The target is a SpoIIAA-like protein from Pseudomonadota, or possibly one domain of it, and the binder is a nanobody of 126 residues. The site is mostly helical, formed by an acidic stretch with hydrophobic residues among its charges, a second helical stretch carrying an arginine and a tyrosine, and a few loop residues.

Target sequence: MSVRFTIDHAARFVHAVAEGVCTLKDLEDYLDQIVVQGAMPYRKLWDCSQAKYQYTDADVMEVGARVSVYANMDPRGPIAIVATSPSTIEASLRFANLGGAKRPVKVFSTEAEARRWLFSQPEN

Starting nanobody: QVQLVESGGGLVQAGDSLRLSCAASGRTSRPLAVGWFRQALGKEREFVAVILWLFGTTYYTDSVKGRFTISRDNAKNTVYLQMNSLKPEDTAVYYCARLVNVPGSDQYDPSSYDYWGQGTQVTVSS

Backbone model:
Amino acid sequence: MSVRFTIDHAARFVHAVAEGVCTLKDLEDYLDQIVVQGAMPYRKLWDCSQAKYQYTDADVMEVGARVSVYANMDPRGPIAIVATSPSTIEASLRFANLGGAKRPVKVFSTEAEARRWLFSQPEN
Amino acid sequence: QVQLVESGGGLVQAGDSLRLSCAASGRTSRPLAVGWFRQALGKEREFVAVILWLFGTTYYTDSVKGRFTISRDNAKNTVYLQMNSLKPEDTAVYYCARLVNVPGSDQYDPSSYDYWGQGTQVTVSS
């Protein structure tokens, strides 16, 4: 499994780690869980530092269209992304902006800085 | 407003297969998930299988992995549980459940589900 994640309902926090080749199915599995568990408004920490993505812009657009059907009245929570390579940063930001989402998104080179920023954001 | 009707249960021999159906009718909003649960005599209702609706991701309790398959037919508003290699330990009343409202728990927890069918009996003799 190239994407591992935990959803902490008490803390309203999602921690996801993407390692190796991440497929469209990995993205879909993650989003299925975020939606069914009501974690769309949670703070999200994405560690993408070891990730390579294997899907197209068209795939991302289709996923975004499906997510937008379930886009409810709840605002989407902020995302802190840990990534250093330009290609990984670009791919992670594209995923974070699925379905025209408007929410705080910021990229960091370390998990520590990402966590500090993420928990300084207002709670939804 | 949503009615769930399970069917396909019965008495079978160990090693046989059954296919359960869960048909949804009435005012059918799009669910977040549809699950199968079972309750053996004298036991608590337990998770068997779930299909998440957005992308169709499936999960199974360990004791049925490789033997049971959950699937859906959106055109018929029906979810299926194909049960192969049945064992006497699979004997239970099987319930389908529909998760529509965002829960405060996960999809394995019966309390997360908003609508329940009345159940169908599956009895597996040795």

Residues are numbered sequentially along each chain, with no antibody numbering scheme. Every structure and binding effect described here is computed, and however plausible, none has been measured.

In the starting model, the nanobody's CDR2 makes most of the contacts. Its L52, L54 and F55 lie against the helices, the backbone from L54 to T57 hydrogen-bonds to target D32, and T57 and Y59 reach target D29 and Q33, respectively. CDR1 meets target Y70, while CDR3 lies along target V36 to G38. Mutations are always in the nanobody, and each variant is built on and compared with the current lead, which at first is this starting design.

L32Y+L54Y is predicted to be deleterious. In the lead, L32 of CDR1 touches target Y70, while L54 of CDR2 rests against target V35, R66, V67 and Y70 and hydrogen-bonds through its backbone to D32 and R66. The double tyrosine variant cannot be placed reliably on the target. The larger rings may crowd the space around Y70, but neither mutation can be blamed alone.

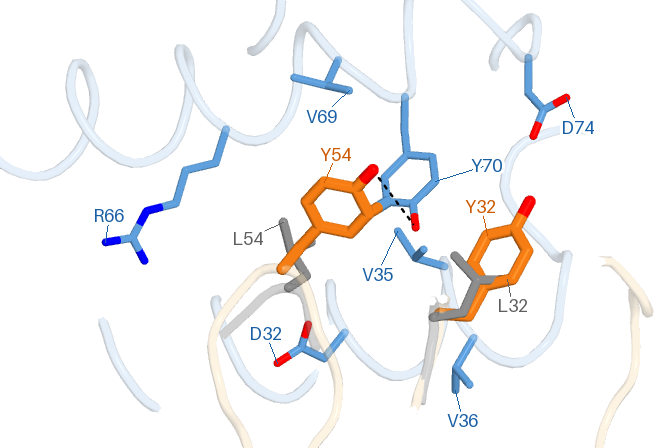
L54Y and L32Y near target V35, R66 and Y70, with old side chains in gray, new ones in orange and target residues in blue. Dashes in these pictures mark polar contacts in a single prediction; the description keeps to bonds found in a majority of the models.

L52P+S105Y is predicted to be neutral. In CDR2, L52 lies against target D32, Q33 and V36, and proline keeps D32 and V36. In CDR3, S105 only grazes target H9 and Q37, whereas tyrosine rests against H9 and forms a backbone hydrogen bond to it. Nanobody A33 also gains contact with target V36, but the L54 backbone bond to target D32, the Y59 bond to target Q33 and the V102 contact with target G38 disappear. Gains and losses may cancel, and the lead stays unchanged.

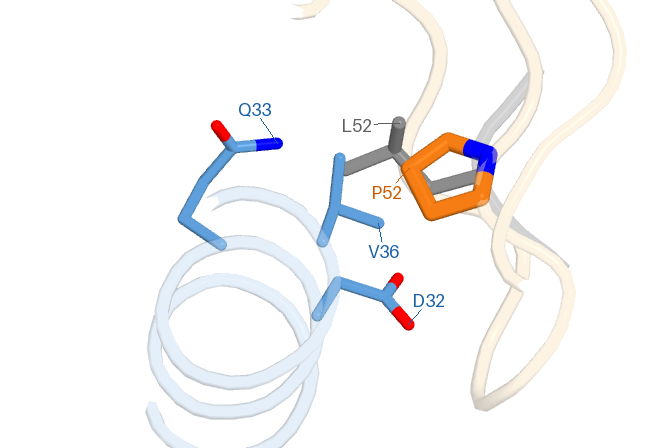
L52P with target D32, Q33 and V36.

F55T is predicted to be strongly deleterious. The phenylalanine sits between the two helical stretches, touching target E28, L31, D32, V63 and R66. With threonine, no dependable binding arrangement emerges. A broad ring can cover both the hydrophobic residues and the carbon stems of the charged ones, which a small polar side chain probably cannot do.

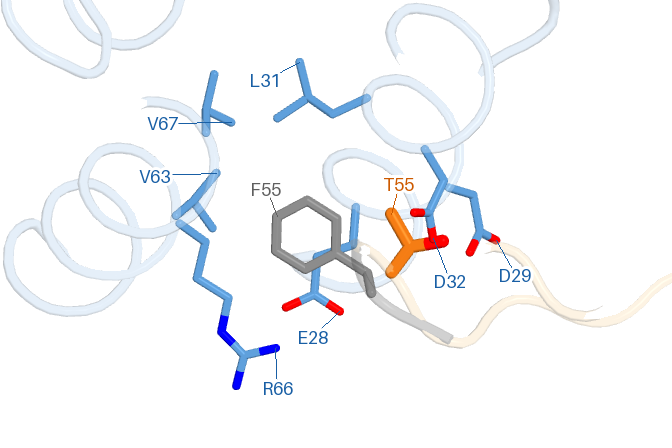
F55T laid onto the earlier design's pose, among target E28, L31, D32, V63 and R66.

For T57N, the predicted effect is neutral. Threonine hydrogen-bonds to target D29 and D32, and asparagine keeps both partners while adding target K25, though the backbone bond from position 57 to D32 is lost. Nanobody P103 gains contact with target Q37, but L52 and Y59 lose their contact and hydrogen bond, respectively, with target Q33, and L54 loses its backbone bond to D32. A new hydrogen bond need not help when others are given up, and the mutation is not kept.

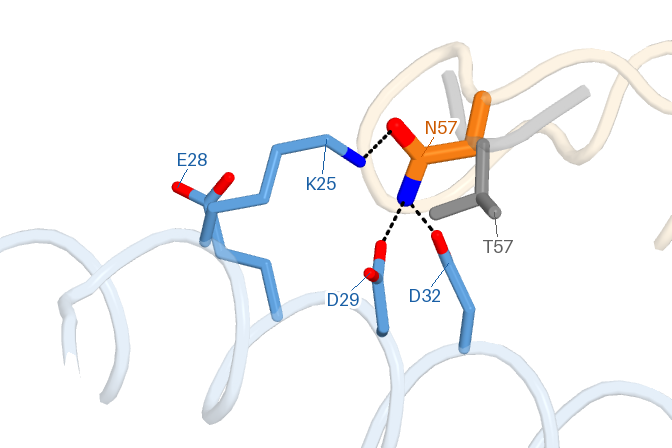
T57N beside target K25, E28, D29 and D32.

L52R is predicted to be highly deleterious. The leucine's contacts with target D32, Q33 and V36 give way to a model with no trustworthy placement. Arginine might seem a natural partner for D32, but that aspartate already engages the CDR2 backbone, and a long charged side chain probably fits poorly beside V36.

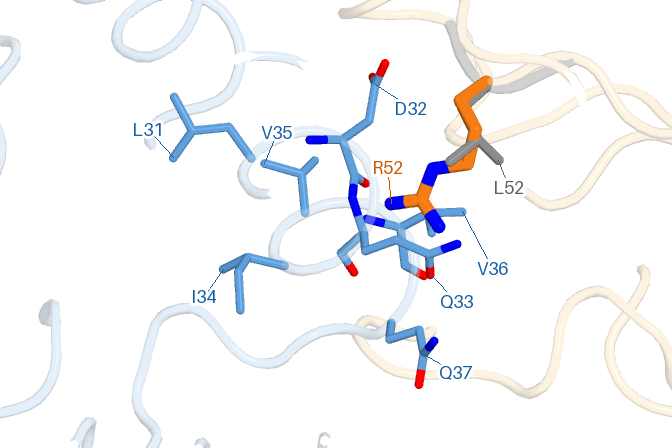
L52R laid onto the earlier design's pose, near target D32, Q33 and V36.

L52N is also predicted to be deleterious, though less severely. Asparagine is close to leucine in size, yet the position of the nanobody again becomes uncertain. Since proline is tolerated here, at least alongside S105Y, the likely preference is for a compact nonpolar side chain against target V36.

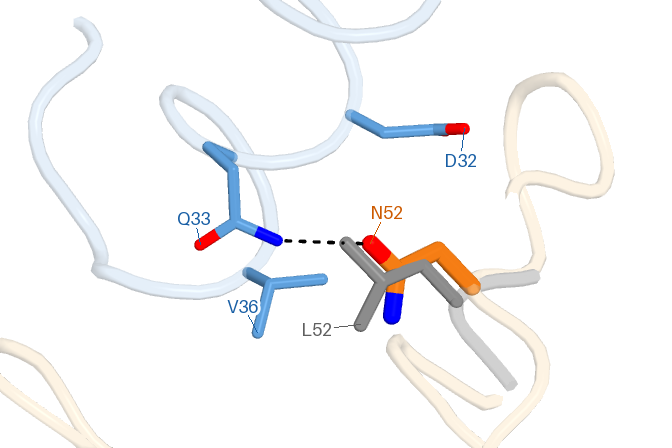
L52N with target D32, Q33 and V36.

The prediction for F55E is strongly deleterious, and the model gives no reliable new contacts to examine. Glutamate could in principle pair with target R66. However, it would also bring negative charge close to target E28 and D32 and remove the ring from L31 and V63, which plausibly costs much more.

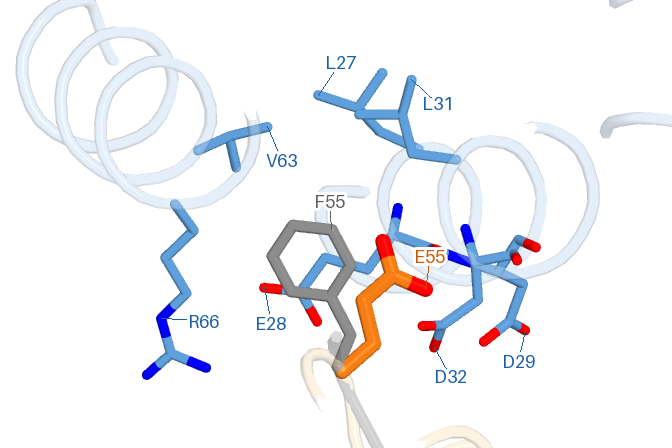
F55E laid onto the earlier design's pose, near target E28, L31, D32, V63 and R66.

F55V is predicted to be severely deleterious too, again without a settled complex. Valine is hydrophobic but probably too short to span the surface from target L31 to V63 and R66. Taken with threonine and glutamate, it suggests that this position needs size, and perhaps a flat ring, as well as nonpolar character.

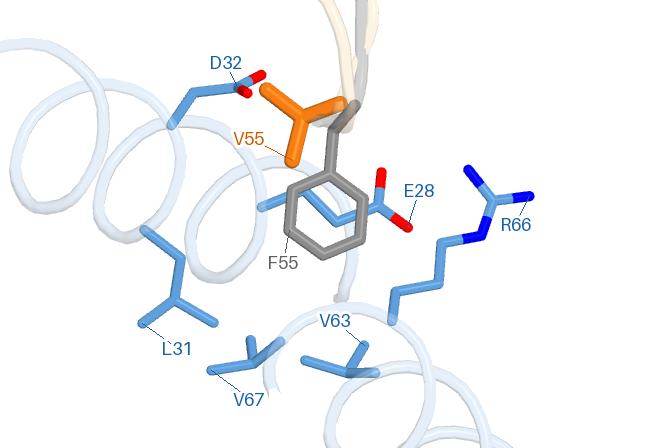
F55V laid onto the earlier design's pose, among target L31, V63, R66 and V67.

T57S is predicted to be beneficial and becomes the current lead. Serine preserves the hydrogen bonds to target D29 and D32, including the backbone bond, and now also lies closely against D29. Losing the methyl group may let the hydroxyl settle more comfortably between the aspartates. The gain comes even though nanobody Q107 loses its contact with target V36 and its hydrogen bond to Q37.

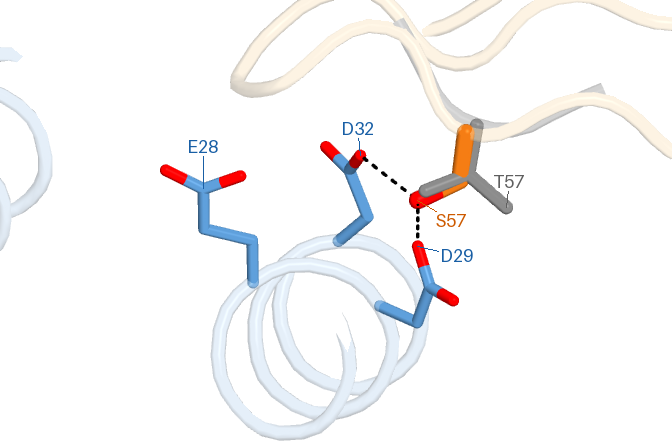
T57S beside target E28, D29 and D32.

P103R+D106N, in CDR3, is predicted to be beneficial, and both mutations join T57S in the lead. Neither proline nor arginine at 103 has a consistent target contact. D106, which no longer holds a steady contact in the T57S design, becomes an asparagine resting against target Q37, and nanobody Q107 regains V36 and its bond to Q37. Both mutations make the loop more positive, which may suit an acidic site, and removing proline may let it shift. Their separate contributions are unknown.

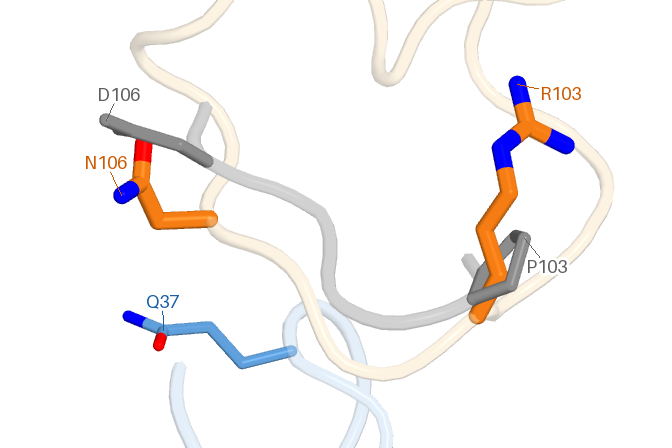
D106N and P103R, with target Q37.

L54I brings a predicted benefit and is added to the lead. Isoleucine retains the backbone bonds to target D32 and R66 and the contacts with V35, R66 and Y70, but not V67. In CDR3, L99 and V102 now reach target V36 as Q107 leaves it. Branching closer to the backbone may seat the nanobody a little differently, bringing more hydrophobic surface onto V36. The benefit could therefore arise partly away from the mutated residue.

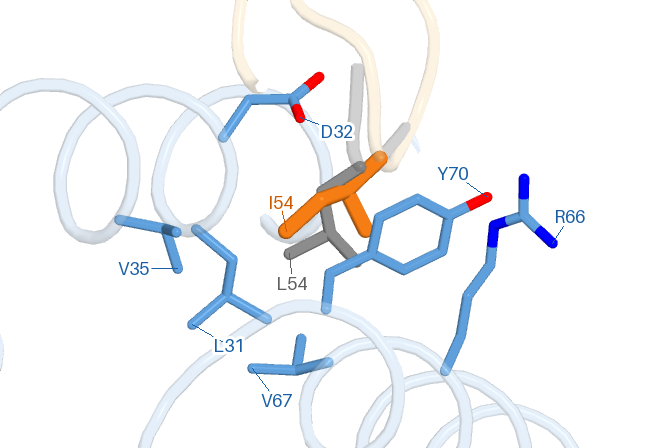
L54I among target D32, V35, R66, V67 and Y70.

S57K is predicted to be strongly deleterious. Serine's close hydrogen bonding to target D29 and D32 is replaced by a model in which the nanobody has no well-defined position. Opposite charges look attractive here, but serine, threonine and asparagine are all short, and lysine probably overshoots the aspartates or crowds the loop.

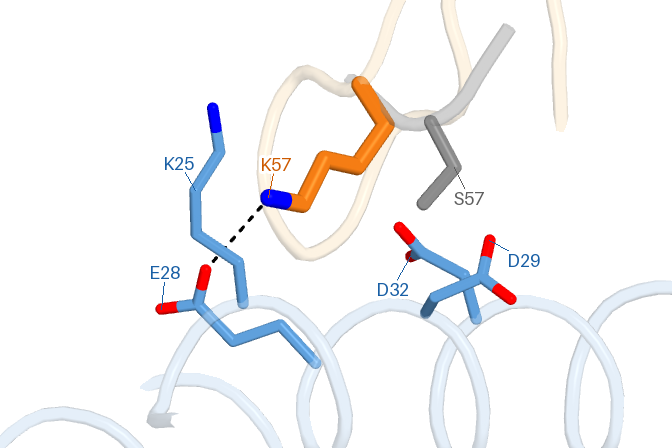
S57K near target K25, E28, D29 and D32.

V102I has a deleterious predicted effect. In the lead, this CDR3 valine fits against target V36 and G38, whereas isoleucine only brushes V35, Q37 and G38. The extra carbon seems to spoil a close fit, so a larger hydrophobic side chain ends up making poorer contact.

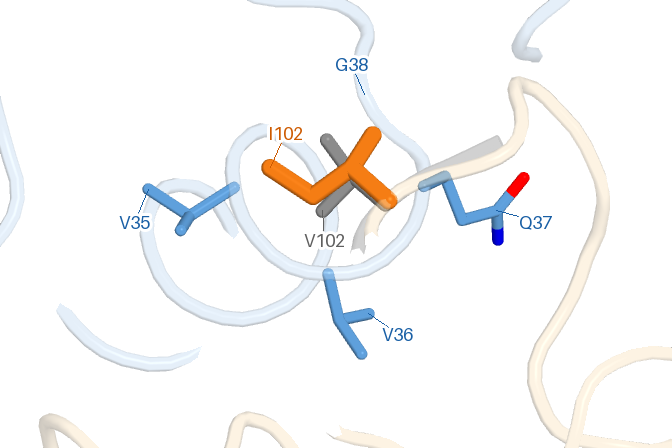
V102I with target V35, V36, Q37 and G38.

S57R+Y59D is predicted to be highly deleterious. In the lead, S57 bonds to target D29 and D32 and Y59 leans against target Q33, but the variant yields no credible arrangement. Arginine may share lysine's problem of length, while aspartate removes a ring and adds negative charge near an acidic helix. Either or both could be responsible.

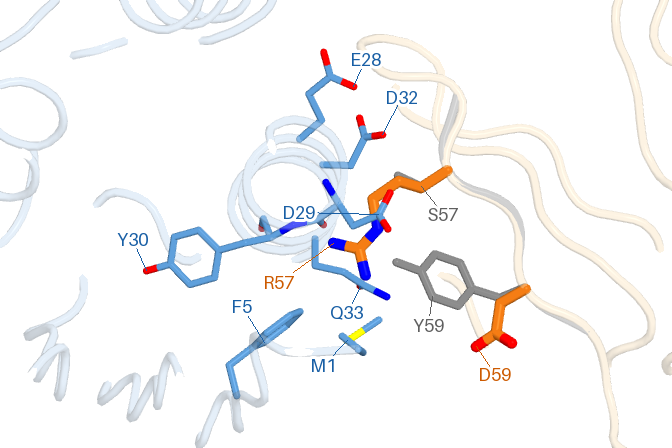
S57R and Y59D laid onto the earlier design's pose, near target D29, D32 and Q33.

G56N is predicted to be strongly deleterious. Glycine hydrogen-bonds through its backbone to target D32, while asparagine makes only marginal contact with that residue. Nanobody L32 picks up a contact with target Y70, which does not compensate. Glycine probably allows a tight turn or close approach that a side chain disturbs.

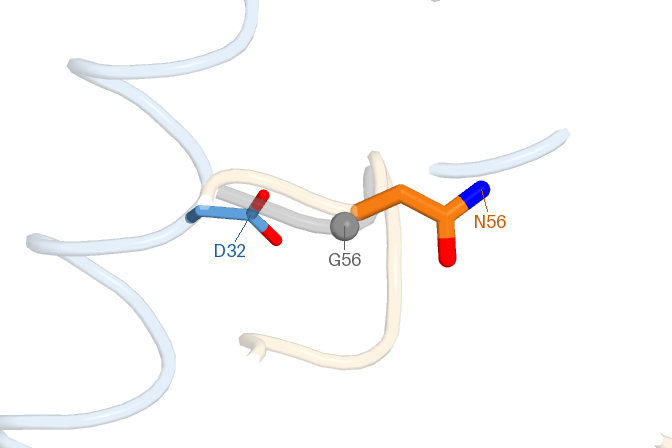
G56N beside target D32.

The best design overall is T57S+P103R+D106N+L54I. It is predicted to bind far better than the starting nanobody, and its interface is modelled with confidence.

Final nanobody: QVQLVESGGGLVQAGDSLRLSCAASGRTSRPLAVGWFRQALGKEREFVAVILWIFGSTYYTDSVKGRFTISRDNAKNTVYLQMNSLKPEDTAVYYCARLVNVRGSNQYDPSSYDYWGQGTQVTVSS

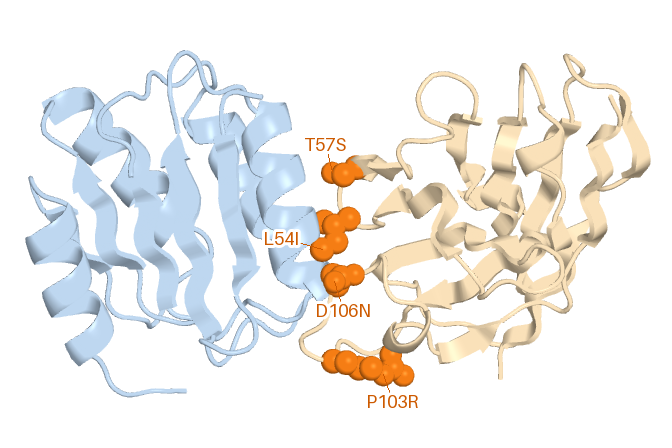
The whole final complex, with the target in pale blue, the nanobody in pale orange and side chains that differ from the start as orange spheres.

For this target, the predictions favor a CDR2 whose backbone, from position 54 to 57, hydrogen-bonds to target D32, with hydrophobic side chains around it. Position 55 wants a large nonpolar group, here phenylalanine, across target L31, V63, R66 and V67. Position 54 does best with isoleucine against target V35 and Y70, and position 52 suits a compact nonpolar residue beside target V36. Glycine is favored at 56, and a short polar residue at 57, with serine the best tried against target D29 and D32.

In CDR3, the models favor L99 and V102 against target V36, with N106 and Q107 meeting target Q37, although the support for N106 is shared with R103. They argue against shrinking F55, placing arginine or asparagine at 52, pairing tyrosines at 32 and 54, replacing G56 or enlarging V102. Although the site is acidic, long basic side chains at 52 and 57 are predicted to weaken binding sharply, so close fit appears to matter more there than opposite charge.